The target was a bacterial SnoaL-like domain-containing protein.

Target sequence: MSIDTAEITAYLDRYARSLSDFDAEAAAGLWSIPGMIVDETFSGVLDSREAMAQGLEQSYPVYRKLGLASVGYDLLGEDHLTEGLVMVRVRWDFFDADGARLTDSIAHYLLRREDEGLRATVCVQTDDVEKLQALAAEKGVDLFAQEE

Starting binder sequence: MTEREEVRLLAVLILAAPPMGMAAYFDPRDEDRDVDAFYQILQARGFHEITREEIRELLREYRQ

The two are predicted to dock like this:
């Protein structure tokens, strides 16, 4: 049986919740090991959930500086490769504390049905760096500067 | 913007790349691996003058 949309949205709900809560361990738990991150400049193997959580923790001060309070998503597409593999196209939506949209980004995830549920095996990033750069410029925020 | 300023901004953007992409790769406990990955990314984006030691200094400055 192919992975149905309800399974996909349940997975993405958990992912969005982990991001909204700045819960790096929950986010890392949604990945298969090994996993892979791909964009036009780089392919990186994710071989430890503990290492992933450390990297994710490093990112949260940047999001706080930009005013991120919650994350939502739109499921833009599903491409079923086998009964247990689906490539999903997702737009992540980033909101401030007032519920206003800060930015978005598009990523693709190869999701695999595993014994404990769906897990991501590959993420292909597209426009996240450019979108984050534009947001920082709009807010006039020096992302490199340390917060007190 | 100078090349150095561009590289500093790009490094932060990569370290924060949402939402479970590139940021998840860069474990601050493995500095050598992070430097090598940043070097590869920066070369691919056309920053051919930047050295591994400059990247290391930048990551240390940011992560303080």
């Amino acid at each position: 049986m192919s992975i149905d949309t309800a399974e996909i949205t349940a997975y993405l709900d958990r992912y969005a919740r982990s991001l909204s809560d700045f819960d790096a361990e929950a986010a890392a738990g949604l990945w298969s090991i090994p996993g892979m991150i791909v964009d036009e400049t780089f392919s990186g193997v994710l071989d430890s959930r503990e290492a992933m959580a450390q990297g994710l923790e490093q990112s949260y001060p940047v999001y706080r500086k930009l005013g991120l309070a919650s994350v939502g998503y739109d499921l833009l597409g599903e491409d079923h490769l086998t009964e247990g593999l689906v490539m999903v196209r997702v737009r992540w939506d980033f909101f401030d504390a007032d519920g206003a949209r800060l930015t978005d980004s598009i990523a693709h995830y190869l999701l695999r049905r595993e014994d404990e549920g769906l897990r991501a095996t590959v993420c292909v990033q597209t426009d996240d760096v450019e979108k984050l750069q534009a947001l920082a410029a709009e807010k006039g925020v020096d992302l490199f500067a340390q917060e007190e | 913007m100078t090349e150095r300023e561009e590289v500093r901004l790009l490094a932060v953007l990569i370290l924060a790349a949402p939402p479970m992409g590139m940021a998840a790769y860069f474990d601050p406990r493995d500095e050598d691996r992070d430097v090598d990955a940043f070097y590869q990314i920066l070369q691919a984006r056309g920053f051919h003058e930047i050295t591994r030691e400059e990247i290391r200094e930048l990551l240390r400055e940011y992560r303080q």

All structures and effects on binding described here were computed, and none was measured experimentally.

## Trial 1: Position 12

The first mutation put proline in place of Val12, a residue of the binder's first helix that lay against Leu143 and Phe144 of the target. It was predicted to improve binding, and the variant became the working design. Proline kept both hydrophobic partners. Nearby, binder Leu13 exchanged target Val129 for Leu143, and binder Ala16 settled against target Ser59 and Tyr63, suggesting that the helix had found a better seat.

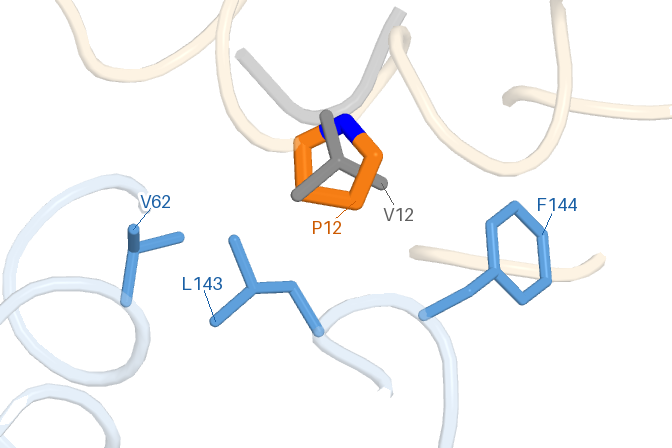
Proline (orange) in place of Val12 (gray), with target Val62, Leu143 and Phe144 in blue. In every panel, a dashed line is a polar contact in that particular model; only those that persist from model to model count as bonds in the text.

## Trial 2: Position 64

Tyrosine was tried in place of the binder's terminal Gln64, which only grazed target Gln146. This was predicted to impair binding and was not kept. The ring found no stable partner, but the contacts, which included gains elsewhere, did not explain the decline.

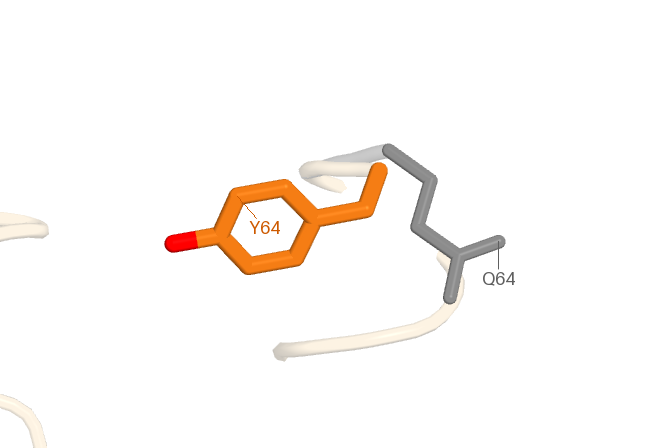
Tyrosine in place of Gln64, with no target residue near enough to be drawn.

## Trial 3: Positions 27 and 40

Proline in place of Asp27, a loop residue resting on target Ala51, was paired with isoleucine in place of Gln40, which met target Phe42 from the second helix. The pair was predicted to impair binding severely and was discarded. The variant could not be placed reliably on the target. Proline may have distorted the loop, although neither mutation was tested alone.

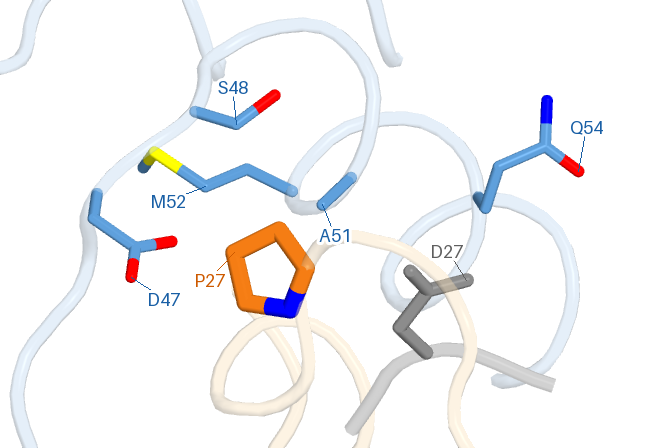
Proline in place of Asp27, overlaid on the earlier pose near target Ala51, Met52 and Gln54.

## Trial 4: Positions 10 and 63

This trial put phenylalanine in place of Leu10, which brushed target Val129 and Gln133, and alanine in place of Arg63, a third-helix residue hydrogen-bonded to target Gln58. Binding was predicted to be impaired, and both were dropped. The ring engaged its two neighbours more fully, whereas alanine could not reach Gln58. Either mutation could have carried the cost.

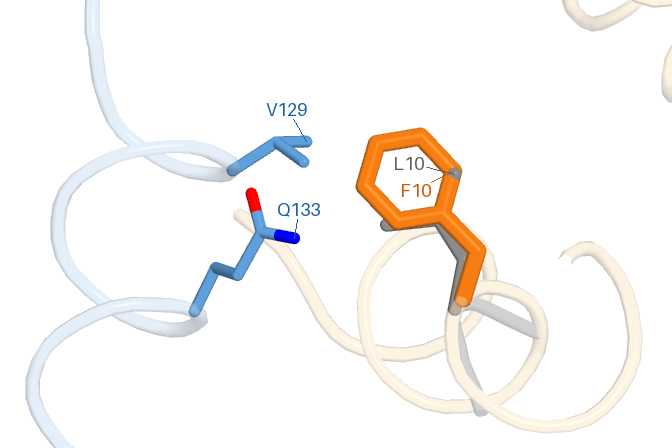
Phenylalanine in place of Leu10, beside target Val129 and Gln133.

## Trial 5: Positions 44 and 61

Glutamate went in place of Ala44, which touched target Thr41 from the second helix, and aspartate in place of Glu61, which touched target Phe144 from the third. The combination was predicted to impair binding and was set aside. Glutamate stayed against Thr41, while aspartate scarcely reached Phe144. A new negative charge by Thr41 may have been unfavorable, but its effect was not isolated.

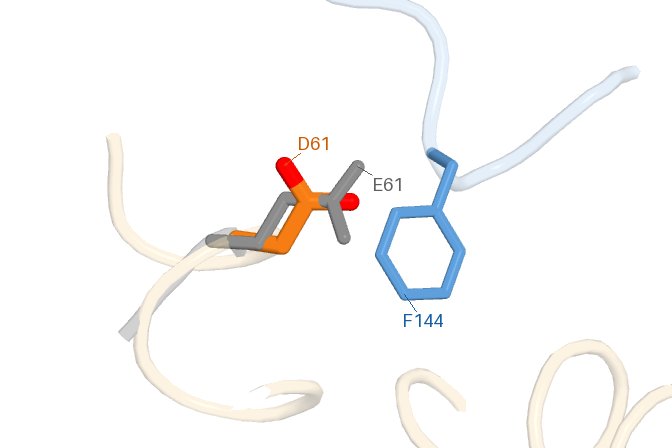
Aspartate in place of Glu61, beside target Phe144.

## Trial 6: Position 10

Serine was introduced in place of Leu10, at the first helix's glancing contact with target Val129 and Gln133. It was predicted to impair binding, so leucine stayed. Serine retained only a faint contact with Gln133, and the loss of nonpolar surface may have outweighed contacts gained elsewhere.

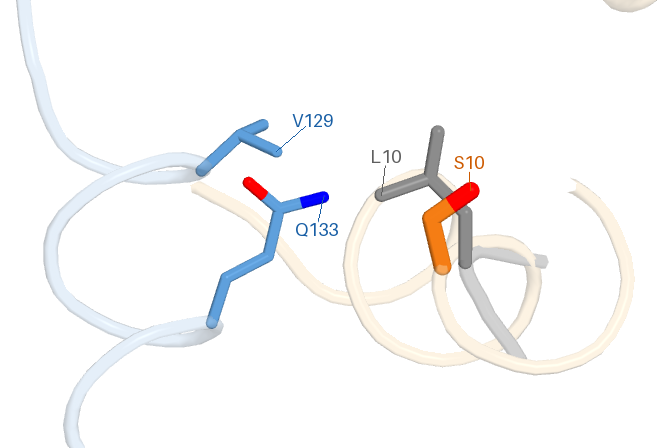
Serine in place of Leu10, with target Val129 and Gln133.

## Trial 7: Position 28

The next mutation put valine in place of Pro28, a loop residue seated on target Gln54 and Gln58. Predicted binding was greatly impaired, and proline was retained. Valine only skimmed the two glutamines, and a backbone hydrogen bond between binder Phe26 and target Gly55 disappeared. Proline's ring probably held the loop in a shape that suited this target helix.

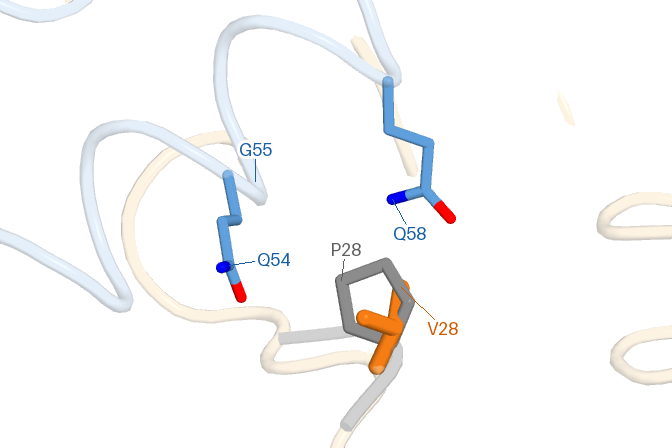
Valine in place of Pro28, with target Gln54, Gly55 and Gln58.

## Trial 8: Positions 18, 19, 21 and 22

At the end of the first helix, tyrosine went in place of Pro18, which contacted target Gln125 and Asp128, and glycine in place of Pro19, which contacted target Leu19, Tyr63 and Phe94. In the adjoining loop, serine went in place of the loosely engaged Gly21, and glycine in place of Met22, which touched target Phe42 and hydrogen-bonded through its backbone to Gln125.

Binding was predicted to be essentially unchanged, and the working design stood. Binder Tyr18 lay against target Ile37, Asp39 and Phe42 and hydrogen-bonded to Asp39. The other new residues formed hydrogen bonds to target Tyr15, Tyr63, Tyr109 and Asp128. These gains may merely have offset the hydrophobic packing given up.

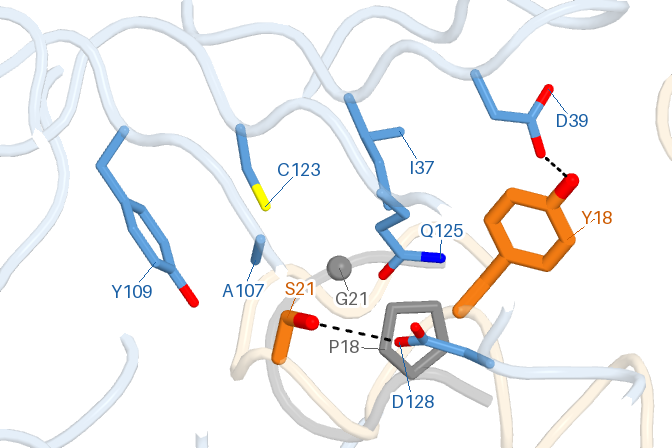
Serine in place of Gly21 and tyrosine in place of Pro18, near target Ile37, Asp39, Tyr109 and Asp128, with the old binder overlaid on the new pose.

## Trial 9: Positions 58 and 61

The third helix received isoleucine in place of Leu58, which grazed target Phe144, and aspartate in place of Glu61, which rested on it. The pair was predicted to leave binding much as it was and was not adopted. Both contacts persisted. The tolerance of aspartate here pointed toward binder Glu44 as the likelier liability in trial 5.

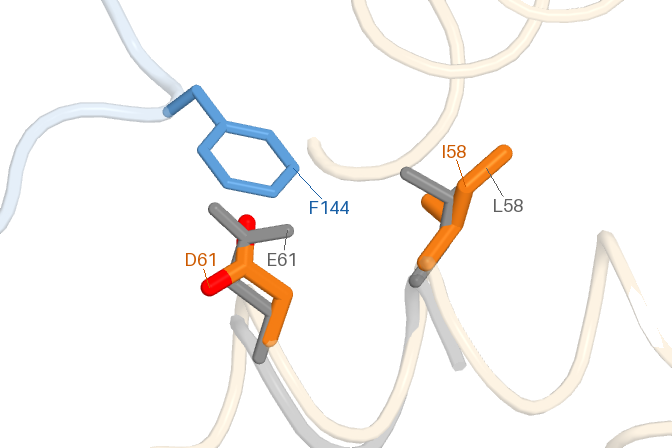
Aspartate in place of Glu61 and isoleucine in place of Leu58, with target Phe144.

## Trial 10: Positions 17, 18, 20 and 63

Tyrosine went in place of Ala17 and threonine in place of Pro18, which between them covered target Gln125, Asp128 and Val129. Serine went in place of Met20, which lay against target Tyr15, Ala27 and Trp31, and threonine in place of Arg63, the partner of target Gln58. The set was predicted to impair binding markedly and was discarded. Although tyrosine hydrogen-bonded to target Asp39, serine kept only Tyr15 of methionine's partners, and binder Thr63 hardly met Gln58. Removing methionine from nonpolar surroundings plausibly contributed.

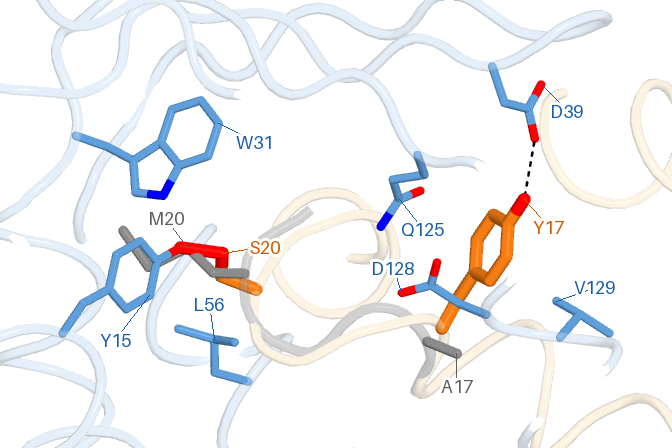
Serine in place of Met20 and tyrosine in place of Ala17, with target Tyr15, Trp31, Asp39 and Asp128.

## Trial 11: Position 27

Tyrosine was tested in place of Asp27, the loop residue adjoining target Ala51. Binding was predicted to be strongly impaired, so aspartate remained. The ring lay along target Gly55 and Gln58, hydrogen-bonding to the latter, but binder Ala16 and Ala17 lost packing against target Tyr63, Asp128 and Val129. Accommodating the bulk may have displaced the first helix.

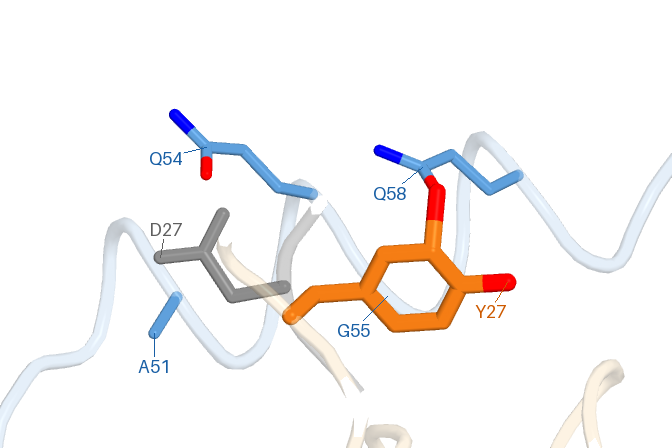
Tyrosine in place of Asp27, with target Ala51, Gln54, Gly55 and Gln58.

## Trial 12: Positions 18, 19, 25 and 62

Lysine in place of Pro18 and isoleucine in place of Pro19 altered the helix end facing target Gln125, Asp128, Leu19, Tyr63 and Phe94. With them came leucine in place of Tyr25, which spanned target Phe42 and Gly44 through Leu46, and threonine in place of Tyr62, which leaned on target Phe144. Together they were predicted to impair binding severely, and none was kept. Lysine formed a salt bridge with target Asp39, and isoleucine moved to target Leu56 and Ser59. However, leucine missed Val45 and Leu46, and threonine hardly reached Phe144, so the loss of both aromatic rings was a likely cost.

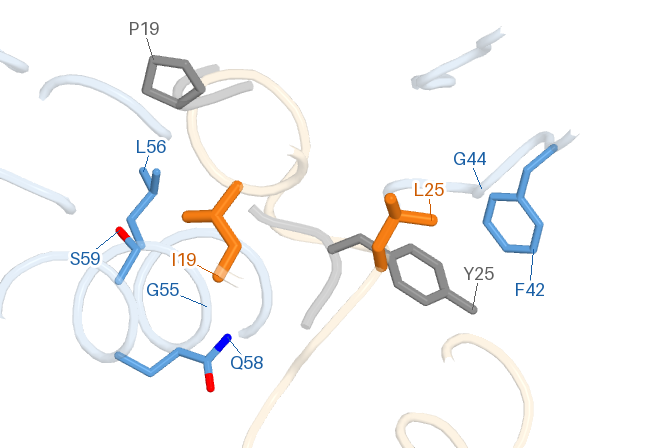
Isoleucine in place of Pro19 and leucine in place of Tyr25, near target Phe42, Gly44, Leu56 and Ser59, with the old binder overlaid on the new pose.

## Trial 13: Positions 12, 14, 40 and 62

This variant had glutamine in place of Pro12 and asparagine in place of Tyr62, both neighbours of target Phe144. It also had tyrosine in place of Ile14, which brushed target Val129, and leucine in place of Gln40, which met target Phe42. A large predicted impairment of binding excluded it. Glutamine and tyrosine added hydrogen bonds and leucine kept Phe42, but asparagine largely released Phe144, and binder Ala16 and Ala17 lost contacts. The polar gains apparently could not replace that packing.

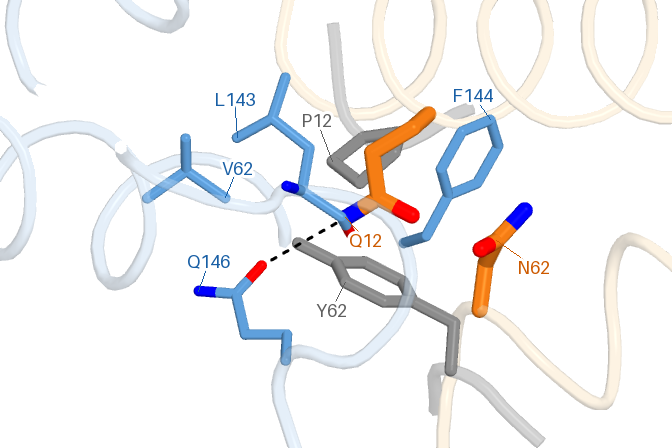
Glutamine in place of Pro12 and asparagine in place of Tyr62, with target Val62, Leu143, Phe144 and Gln146.

## Trial 14: Positions 18, 19, 22 and 24

Tyrosine went in place of Pro18, beside target Gln125 and Asp128, and alanine in place of Pro19, beside target Leu19, Tyr63 and Phe94. Glycines went in place of Met22, which touched target Phe42, and Ala24, which touched target Met52 and Leu56. The four mutations were predicted to improve binding and entered the working design.

Binder Tyr18 again covered target Ile37 and Phe42 and hydrogen-bonded to Asp39, a mixed patch suited to a ring bearing a hydroxyl. Binder Ala19 took up target Leu56, the Gly22 backbone bonded to target Tyr15, and Gly24 made only light contacts. Because trial 8 shared Tyr18 and Gly22 without benefit, the difference presumably involved binder positions 19, 21 or 24.

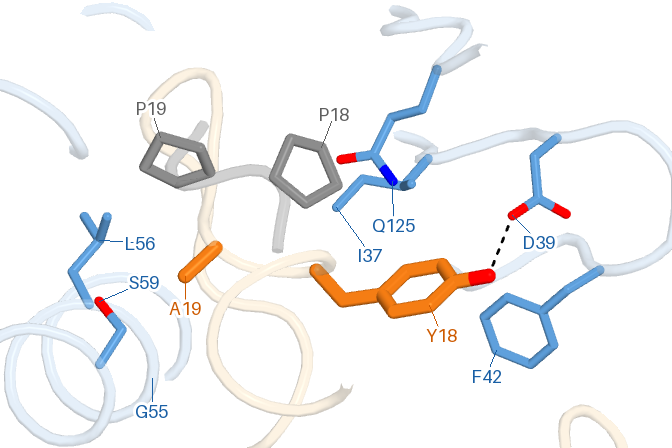
Tyrosine in place of Pro18 and alanine in place of Pro19, near target Ile37, Asp39, Phe42 and Leu56, with the old binder overlaid on the new pose.

## Trial 15: Positions 13, 18, 26 and 63

Valine was put in place of Leu13, which nestled among target Leu132, Gln133, Ala136 and Leu143, and arginine in place of Tyr18, at the target's Asp39 patch. Isoleucine in place of Phe26 and leucine in place of Arg63 changed two hydrogen-bond partners of target Gln58. The variant was predicted to impair binding greatly and was dropped. Valine fell short of Ala136 and Leu143, arginine lost target Ile37 and formed no salt bridge with Asp39, and both bonds to Gln58 vanished. Poorer packing along the first helix probably contributed.

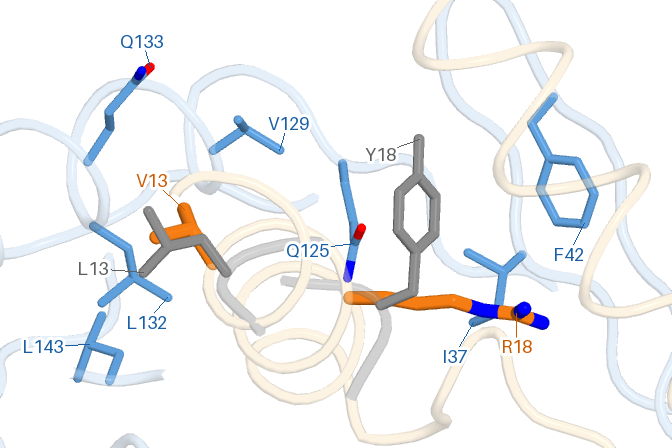
Arginine in place of Tyr18 and valine in place of Leu13, with target Ile37, Phe42, Leu132 and Leu143.

## Trial 16: Position 63

Leucine in place of Arg63, which hydrogen-bonded to target Gln58, was then tried alone. Predicted binding hardly changed, and arginine was kept. Leucine only brushed Gln58, implying that this bond was dispensable and that the preceding decline arose mainly from the other mutations.

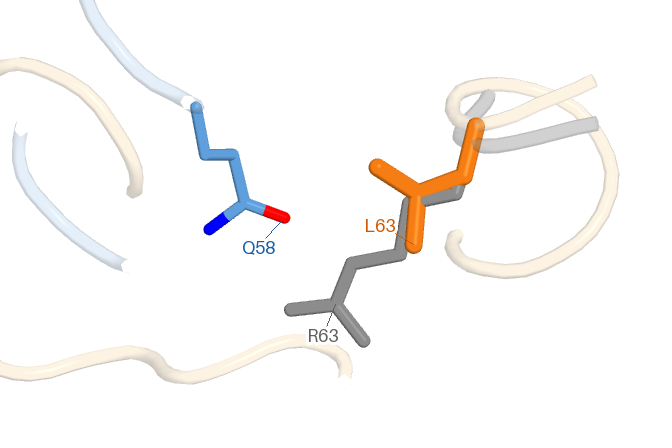
Leucine in place of Arg63, beside target Gln58.

## Trial 17: Position 64

Serine went in place of the terminal Gln64, which lightly touched target Gln146. No appreciable effect on binding was predicted, and the working design stood. Serine had no lasting partner, consistent with a terminus that contributed little directly.

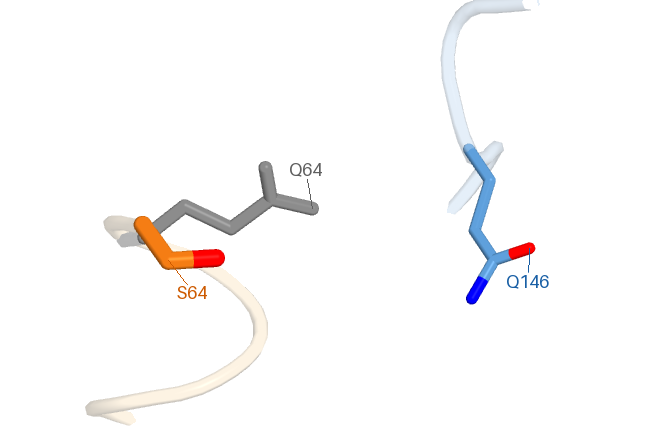
Serine in place of Gln64, with target Gln146.

## Trial 18: Positions 23 and 62

Glycine in place of Ala23, a loop residue against target Trp31, was combined with phenylalanine in place of Tyr62, which rested on target Phe144. The pair was predicted to improve binding and was carried forward. Phenylalanine kept Phe144 and added target Val62, while glycine made only glancing contacts. Binder Met20 shifted from target Asp128 and Leu132 to Leu19 and Leu68, and binder Tyr25 gained target Ile37. A resettled loop, a less polar ring, or both could have been responsible.

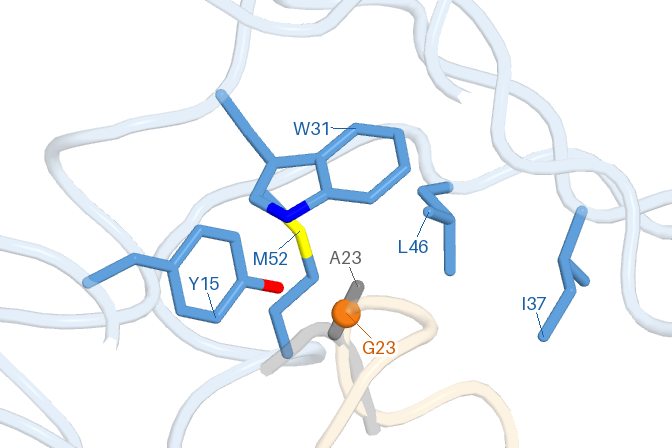
Glycine in place of Ala23, with target Tyr15, Trp31, Ile37, Leu46 and Met52.

## The resulting design and the target's preferences

The design from trial 18 was the best overall, with predicted binding greatly improved over the start. It carried Pro12, Tyr18, Ala19, Gly22, Gly23, Gly24 and Phe62.

Final binder sequence: MTEREEVRLLAPLILAAYAMGGGGYFDPRDEDRDVDAFYQILQARGFHEITREEIRELLREFRQ

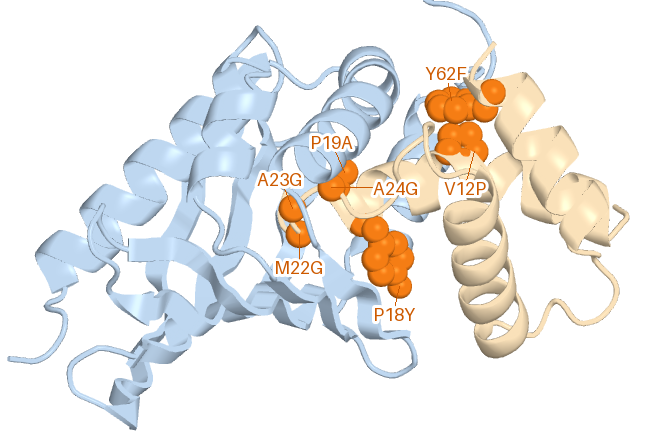
The final complex, with the target pale blue, the binder pale orange and the side chains that differ from the start as orange spheres.

The predictions favored nonpolar side chains around target Leu143 and Phe144: proline at binder position 12, leucine at 13 and an aromatic ring at 62. They also favored tyrosines at binder positions 18 and 25 over the target strands bearing Ile37, Asp39 and Phe42. Between these tyrosines, they favored small residues flanking a hydrophobic Met20, and further along the loop, proline at 28 against target Gln54 and Gln58. Of these preferences, only the two prolines were supported by single mutations.

The predictions disfavored tyrosine at binder positions 27 and 64, serine at 10, and combinations that shortened the side chains at 13, 20 or 25 or removed the ring at 62. New hydrogen bonds or a salt bridge did not rescue predicted binding when that packing was lost.